# Side-chain swaps in a minibinder against a DUF4326 protein

The target was a DUF4326 domain-containing protein from Cyanophyceae.

Target sequence: MNLQLMNGKVTGFVGKNKIYIGRENRRYQLAPSPLANPYVIGRDGNRTEIIAKYRLWLWHNIQHWQKTRELNPVIEELLNICERLSQGQSLIFTCWCSPKACHGEVLIRCVHWMMQQDFTS

Starting binder: GSEEEELAKYNTEGSREIRRELRREVEEYGVEELRNFLRATVDDEAERRMFEYFLRYLERELRRRRR

Here is the predicted structure of the unmutated complex.
Amino acid sequence: MNLQLMNGKVTGFVGKNKIYIGRENRRYQLAPSPLANPYVIGRDGNRTEIIAKYRLWLWHNIQHWQKTRELNPVIEELLNICERLSQGQSLIFTCWCSPKACHGEVLIRCVHWMMQQDFTS
Amino acid sequence: GSEEEELAKYNTEGSREIRRELRREVEEYGVEELRNFLRATVDDEAERRMFEYFLRYLERELRRRRR
């Protein structure tokens, strides 16, 4: 499984094997990702705190789906990513934040964790 | 430092919100599945210690309330 996180300013934000994971940016014509961090530095805490909140937010969306089987944009995107990786694709998450710590690092670990579970049945 | 000292650096409104969310998730989905997810997804040692401490605290608190 090959999944990387790269700054979109360096590698470009869009491409066949690139998945934008950030907020809306009209200058770069980027629609908001369902995987963007909904928590804002300052408003919702410091960088460390918003990343911790993001981790729990992902957990909640996954658990809610596992319990109810109610689809939402977050789990739909996660399951699609897992399926593409299981097919042997190499994917790049693109963000604005690298090399600073960001939600993309959590997301990569979350996808790896999901691939180890029975979500793909 | 001690576990109390580690928690002191998270004594903010954001940290209190994280504790409240942890409680909700533990009460709804249980502690063991959440612990496994956190172990797989946390890459910062201080953050890992914080989550482990909070989860143990919540487990003890919930046992006292239910017993």

All structures and effects on binding were predicted computationally, and none was measured in an experiment.

## 1. E28K and F51A

The binder swaps E28K and F51A left computed binding essentially unchanged, so the starting design remained the parent sequence, the best so far. E28 had only grazed target K67, and K28 made no lasting contact. In helix 4, A51 lost the phenylalanine's packing against target A52 and L56, although binder I18 picked up target A52.

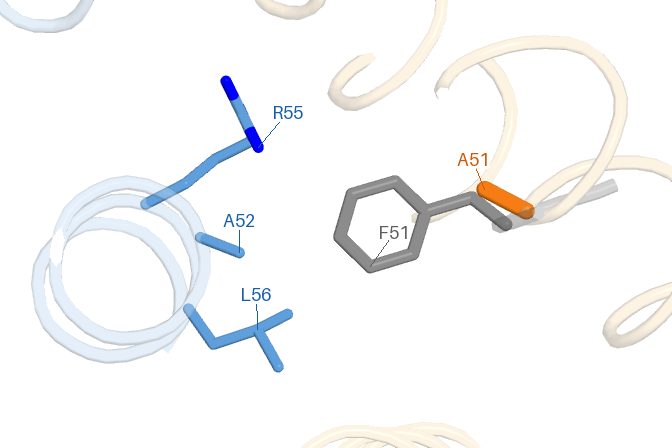
F51A near target A52, R55 and L56, with the old side chain gray, the new one orange and target residues blue. Throughout, dashed lines are the polar contacts of just the one model drawn; the text follows the consensus of the predictions, so the two can differ.

## 2. E17Y and F37G

E17Y with F37G was expected to reduce affinity sharply. E17 in helix 2 had formed a salt bridge with target K53, while F37 in helix 3 had rested against target R55, W59, C110 and W113. The variant could not be placed reliably on the target, so losing either interaction might have been responsible.

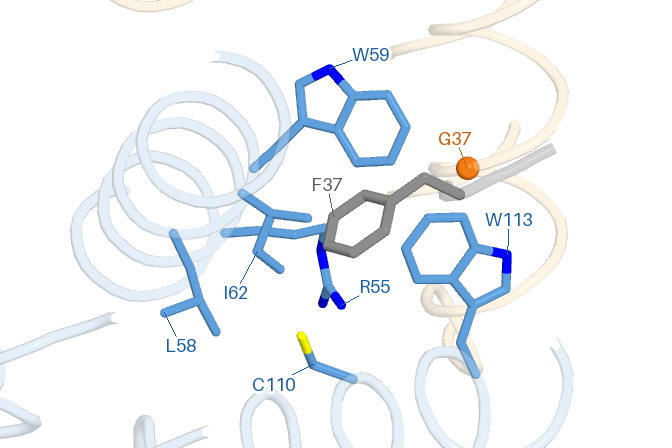
F37G with target R55, W59, C110 and W113.

## 3. G14K and F37I

Computed binding fell steeply with G14K and F37I. Again, no dependable binding arrangement emerged. Lysine added bulk where G14 had skimmed target D44, E49 and K53, and branched isoleucine may have been a poor substitute for the flat F37 ring.

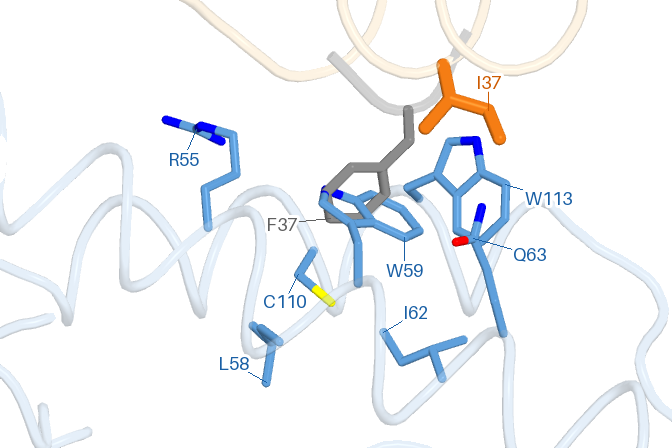
F37I among target R55, W59, C110 and W113.

## 4. Y29L and D43W

The Y29L and D43W variant was expected to bind about as well as the parent sequence, which was retained. L29 kept target Q63 and K67 and added W59. In the loop after helix 3, W43 traded a salt bridge with target R109 for packing against E105, V106 and R109, possibly an even exchange.

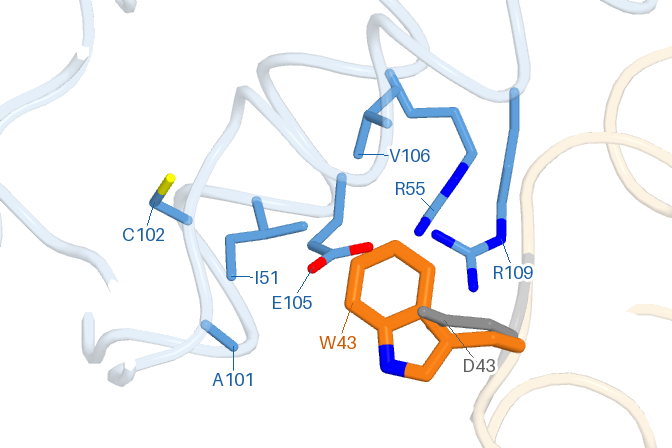
D43W beside target E105, V106 and R109.

## 5. E21M and L38I

E21M and L38I together were expected to enhance affinity, and this variant became the parent sequence. In helix 2, E21 had touched target L56, whereas M21 lay against both L56 and K53. A flexible, nonpolar side chain plausibly suited the leucine and the lysine's hydrocarbon stem. I38 lacked the steady contact L38 had made with target R55, but neither swap was tested alone.

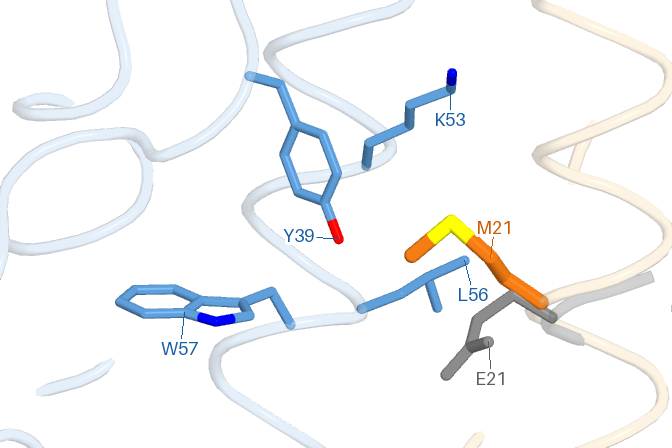
E21M near target K53 and L56.

## 6. F37A and F51I

Introducing F37A and F51I gave what was expected to be a much weaker binder. A37 still touched target W59 and W113 but no longer reached R55 or C110, and I51 merely brushed target A52. Since removing the F51 ring had been tolerated in trial 1, position 37 was the likelier cause.

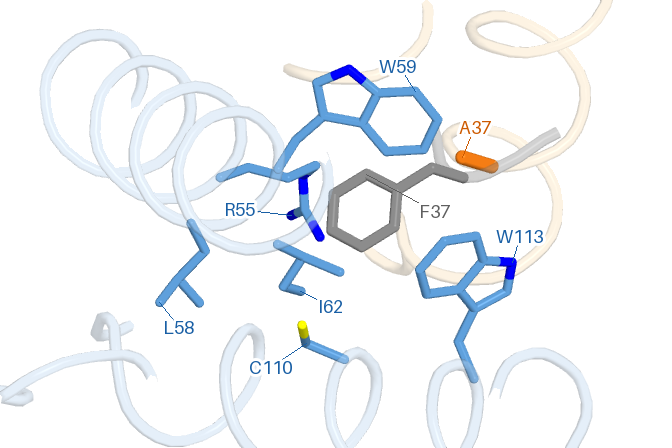
F37A facing target R55, W59, C110 and W113.

## 7. E33G and A40Y

E33G with A40Y had little effect on computed binding and was not kept. A40 had touched only target W113. Y40 also reached H112 and Q116 and made hydrogen bonds to Q116 and, through backbone, to R109. G33 nearly lost contact with target W59 and may have loosened helix 3, offsetting any gain.

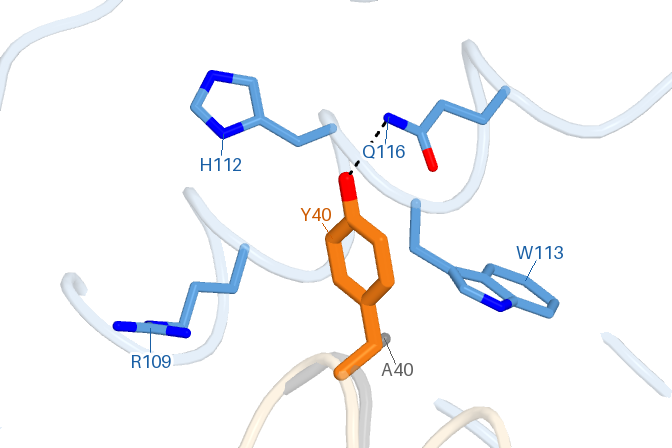
A40Y with target R109, H112, W113 and Q116.

## 8. M21Q and D43E

No appreciable change in affinity was expected from M21Q and D43E, and the parent sequence stood. Q21 kept target L56 but lost K53, which suggested that methionine's extra contact was not essential. E43 preserved the salt bridge to target R109 while bringing its negative charge near target E105.

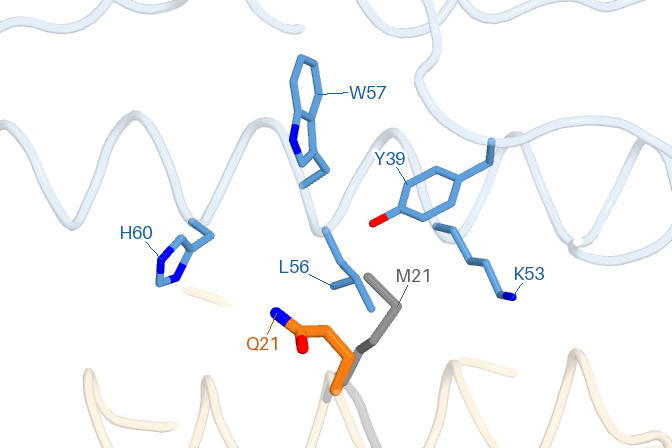
M21Q near target K53 and L56.

## 9. E17D and D43N

With E17D and D43N, computed binding held level, and neither swap was adopted. D17 formed a salt bridge with target K53, which E17 had only leaned against in this parent sequence. Uncharged N43 still touched target R109 but lost its salt bridge, so the two changes may have cancelled.

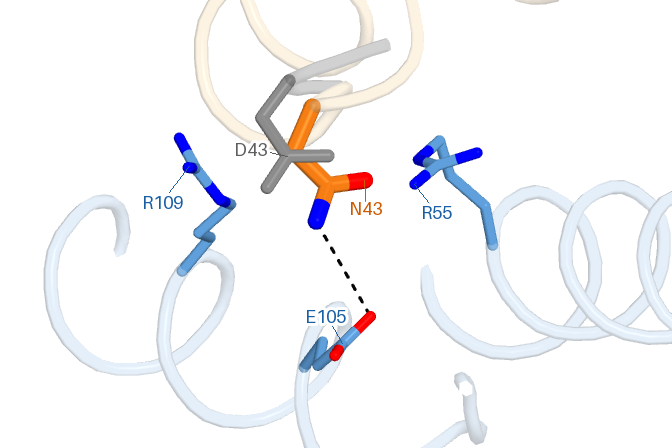
D43N beside target R55, E105 and R109.

## 10. L22A and L34V

L22A and L34V were expected to leave affinity much the same and were set aside. A22 all but lost target L56, while V34 maintained contact with target W59. Elsewhere, binder E28 gained a salt bridge to target K67 and binder S15 lost a hydrogen bond to target E49. Neither leucine's full bulk seemed necessary.

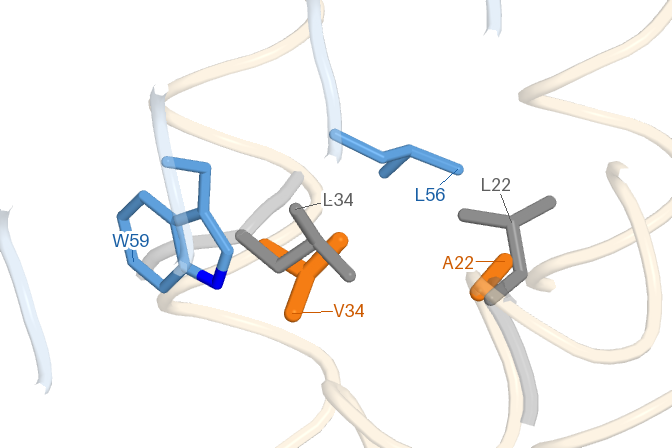
L34V and L22A opposite target L56 and W59.

## 11. S15K and Y29L

Computed binding hardly moved with S15K and Y29L, leaving the parent sequence in place. Early in helix 2, K15 replaced the serine's hydrogen bond to target E49 with packing and a salt bridge, apparently a comparable way to engage that acid. L29 kept target Q63 but lost K67.

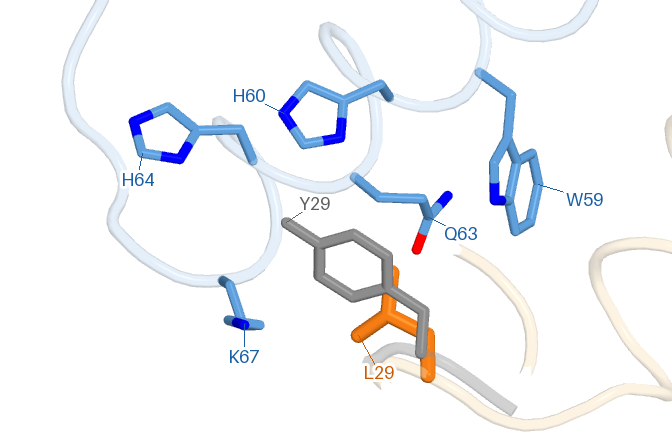
Y29L near target Q63 and K67.

## 12. E25Q and D43E

E25Q and D43E gave a binder expected to match the parent sequence, and they were not carried forward. E25 had hydrogen-bonded to target W59 and H60. Q25 instead bonded to the backbone of target L56 and packed against L56 and W59, while binder Y29 took over the bond to H60, perhaps compensating. E43 again paired with target R109.

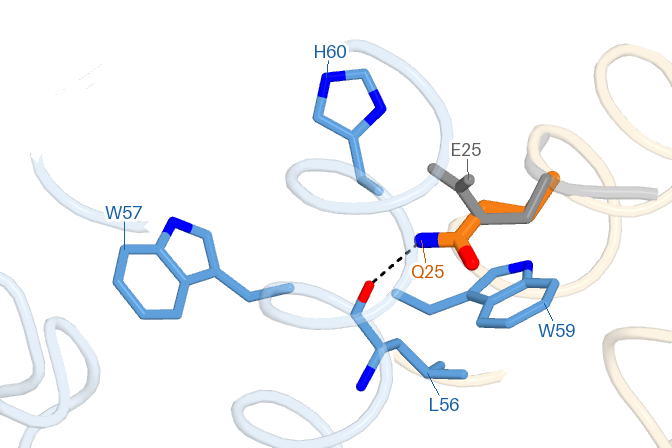
E25Q with target L56, W59 and H60.

## 13. L34A and F37L

A large loss of affinity was expected from L34A and F37L. A34 still met target W59. L37 touched target W59, Q63 and W113 but gave up R55 and C110, and binder T41 lost a hydrogen bond to R55. Hydrophobicity alone seemed insufficient at position 37, although the smaller residue at 34 may have contributed.

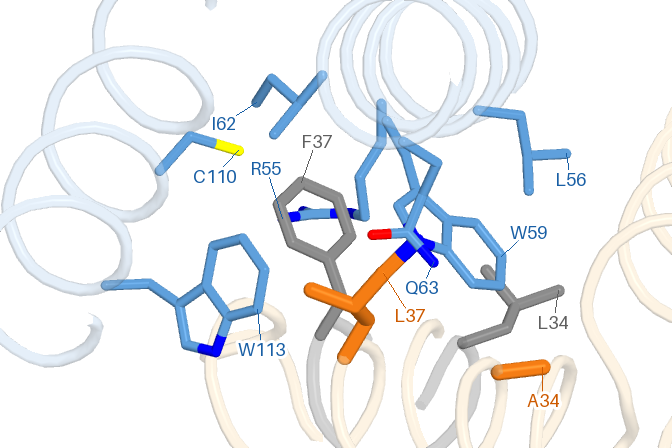
F37L and L34A among target R55, W59, Q63, C110 and W113.

## 14. Y29H and L34I

Y29H and L34I made no real difference to computed binding, so the parent sequence was kept. H29 lay against target Q63 and K67 as tyrosine had, and I34 retained target W59. Both swaps appeared conservative enough to preserve the fit.

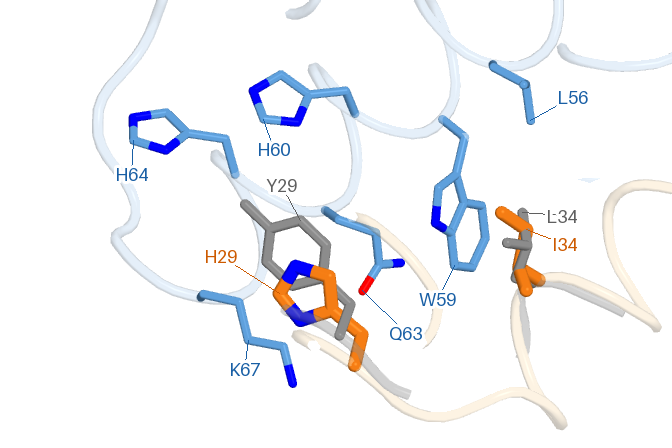
Y29H and L34I near target W59, Q63 and K67.

## 15. L22F and E47F

Computed binding went down sharply with L22F and E47F. In helix 4, E47 had touched target A52 and formed a salt bridge with R55, whereas F47 touched only target T48. F22 kept target L56, but binder F51 lost it. The missing charge pair, crowding by the larger residue at 22, or both could explain the drop.

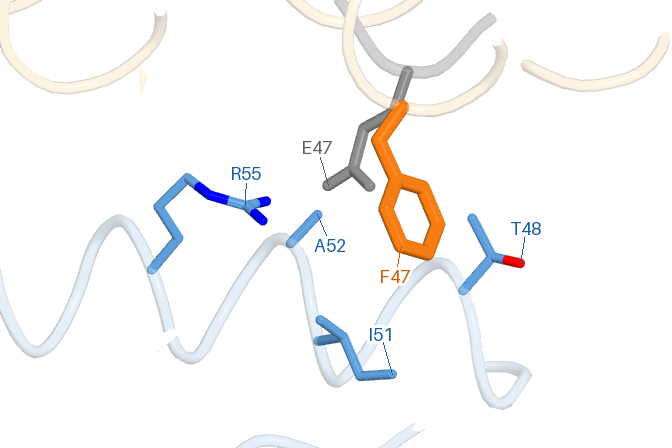
E47F beside target T48, A52 and R55.

## 16. E25Y and L34Y

The E25Y and L34Y variant was expected to be a far weaker binder. Both tyrosines packed against target L56 and W59, but Y25 lacked the glutamate's hydrogen bonds to W59 and H60. Binder T41 also lost its backbone hydrogen bond to target R55, and binder D43 its salt bridge to target R109. The added bulk may have pushed helix 3 out of position.

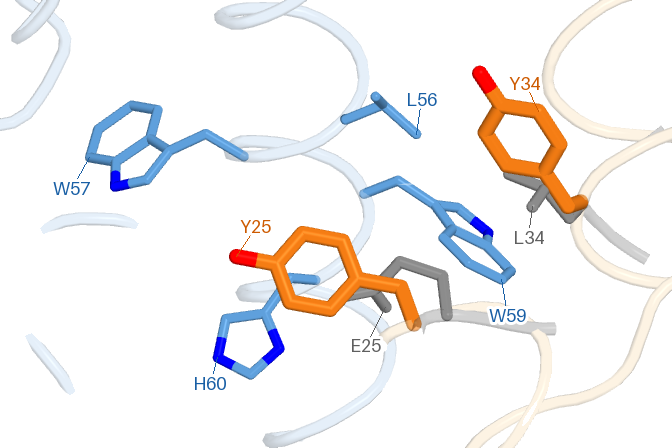
E25Y and L34Y against target L56, W59 and H60.

## 17. L34V and D43E

After L34V and D43E, computed binding stayed about level, and the parent sequence was unchanged. V34 still rested on target W59, now joined by binder Y29. E43 kept the salt bridge to target R109, though near the like-charged target E105, and its extra length brought no evident benefit.

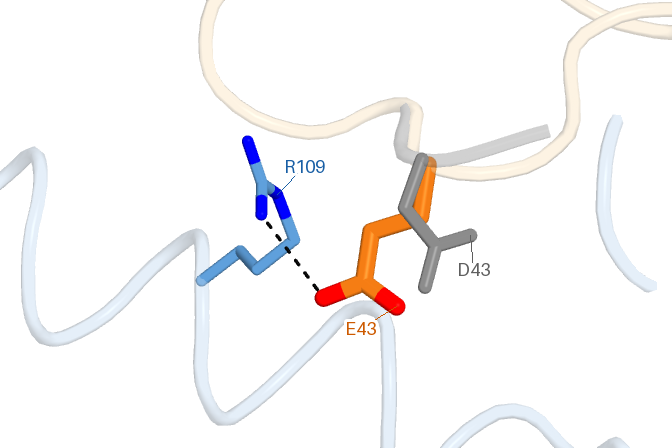
D43E beside target R109.

## 18. I18V and L22V

Computed binding went up with I18V and L22V, and both were kept. The helix 2 valines touched the same target residues as their predecessors: E49, A52 and K53 for V18, and L56 for V22. Binder S15 gained a backbone hydrogen bond to target E49, and binder L34 reached target L56. Binder T41 gained target W113 but lost C110 and one hydrogen bond to R55. Smaller side chains may have let the helix settle closer, though the contacts did not establish this.

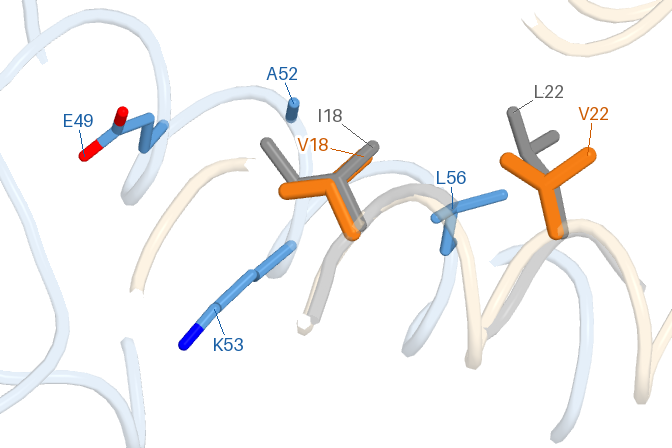
I18V and L22V facing target E49, A52, K53 and L56.

## What the predictions favored

The best design carried I18V, E21M, L22V and L38I. Its interface was modelled with confidence, and it was expected to be a much stronger binder than the starting design.

Final binder: GSEEEELAKYNTEGSREVRRMVRREVEEYGVEELRNFIRATVDDEAERRMFEYFLRYLERELRRRRR

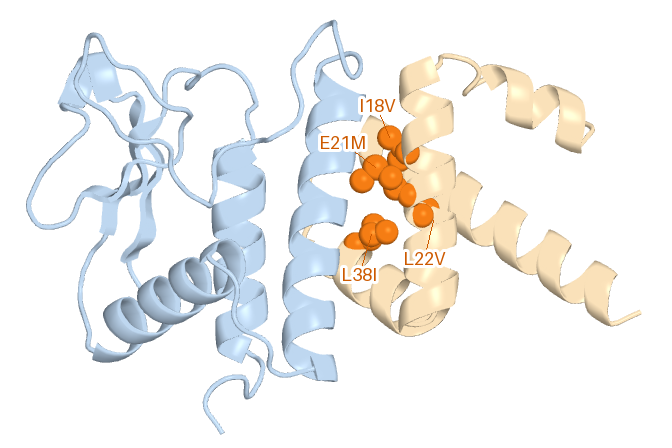
The final complex, with the target pale blue, the binder pale orange and side chains differing from the start as orange spheres.

The predictions most consistently favored phenylalanine at binder position 37, against target R55, W59, C110 and W113. Every variant with glycine, alanine, isoleucine or leucine there was expected to bind far more weakly, although each carried a second swap.

Along target A52, K53, L56 and W59, the predictions favored modest side chains: valine at binder positions 18 and 22, methionine or glutamine at 21, and leucine, isoleucine or valine at 34. They also favored keeping binder E47 paired with target R55, and a hydrogen-bonding glutamate or glutamine at binder position 25. Binder positions 29 and 43 accepted varied chemistry, and added contacts alone did not ensure a gain. Besides replacing F37, the changes to avoid were the paired aromatic swaps at binder positions 22 and 47 or 25 and 34, which added bulk near target L56 and removed polar interactions.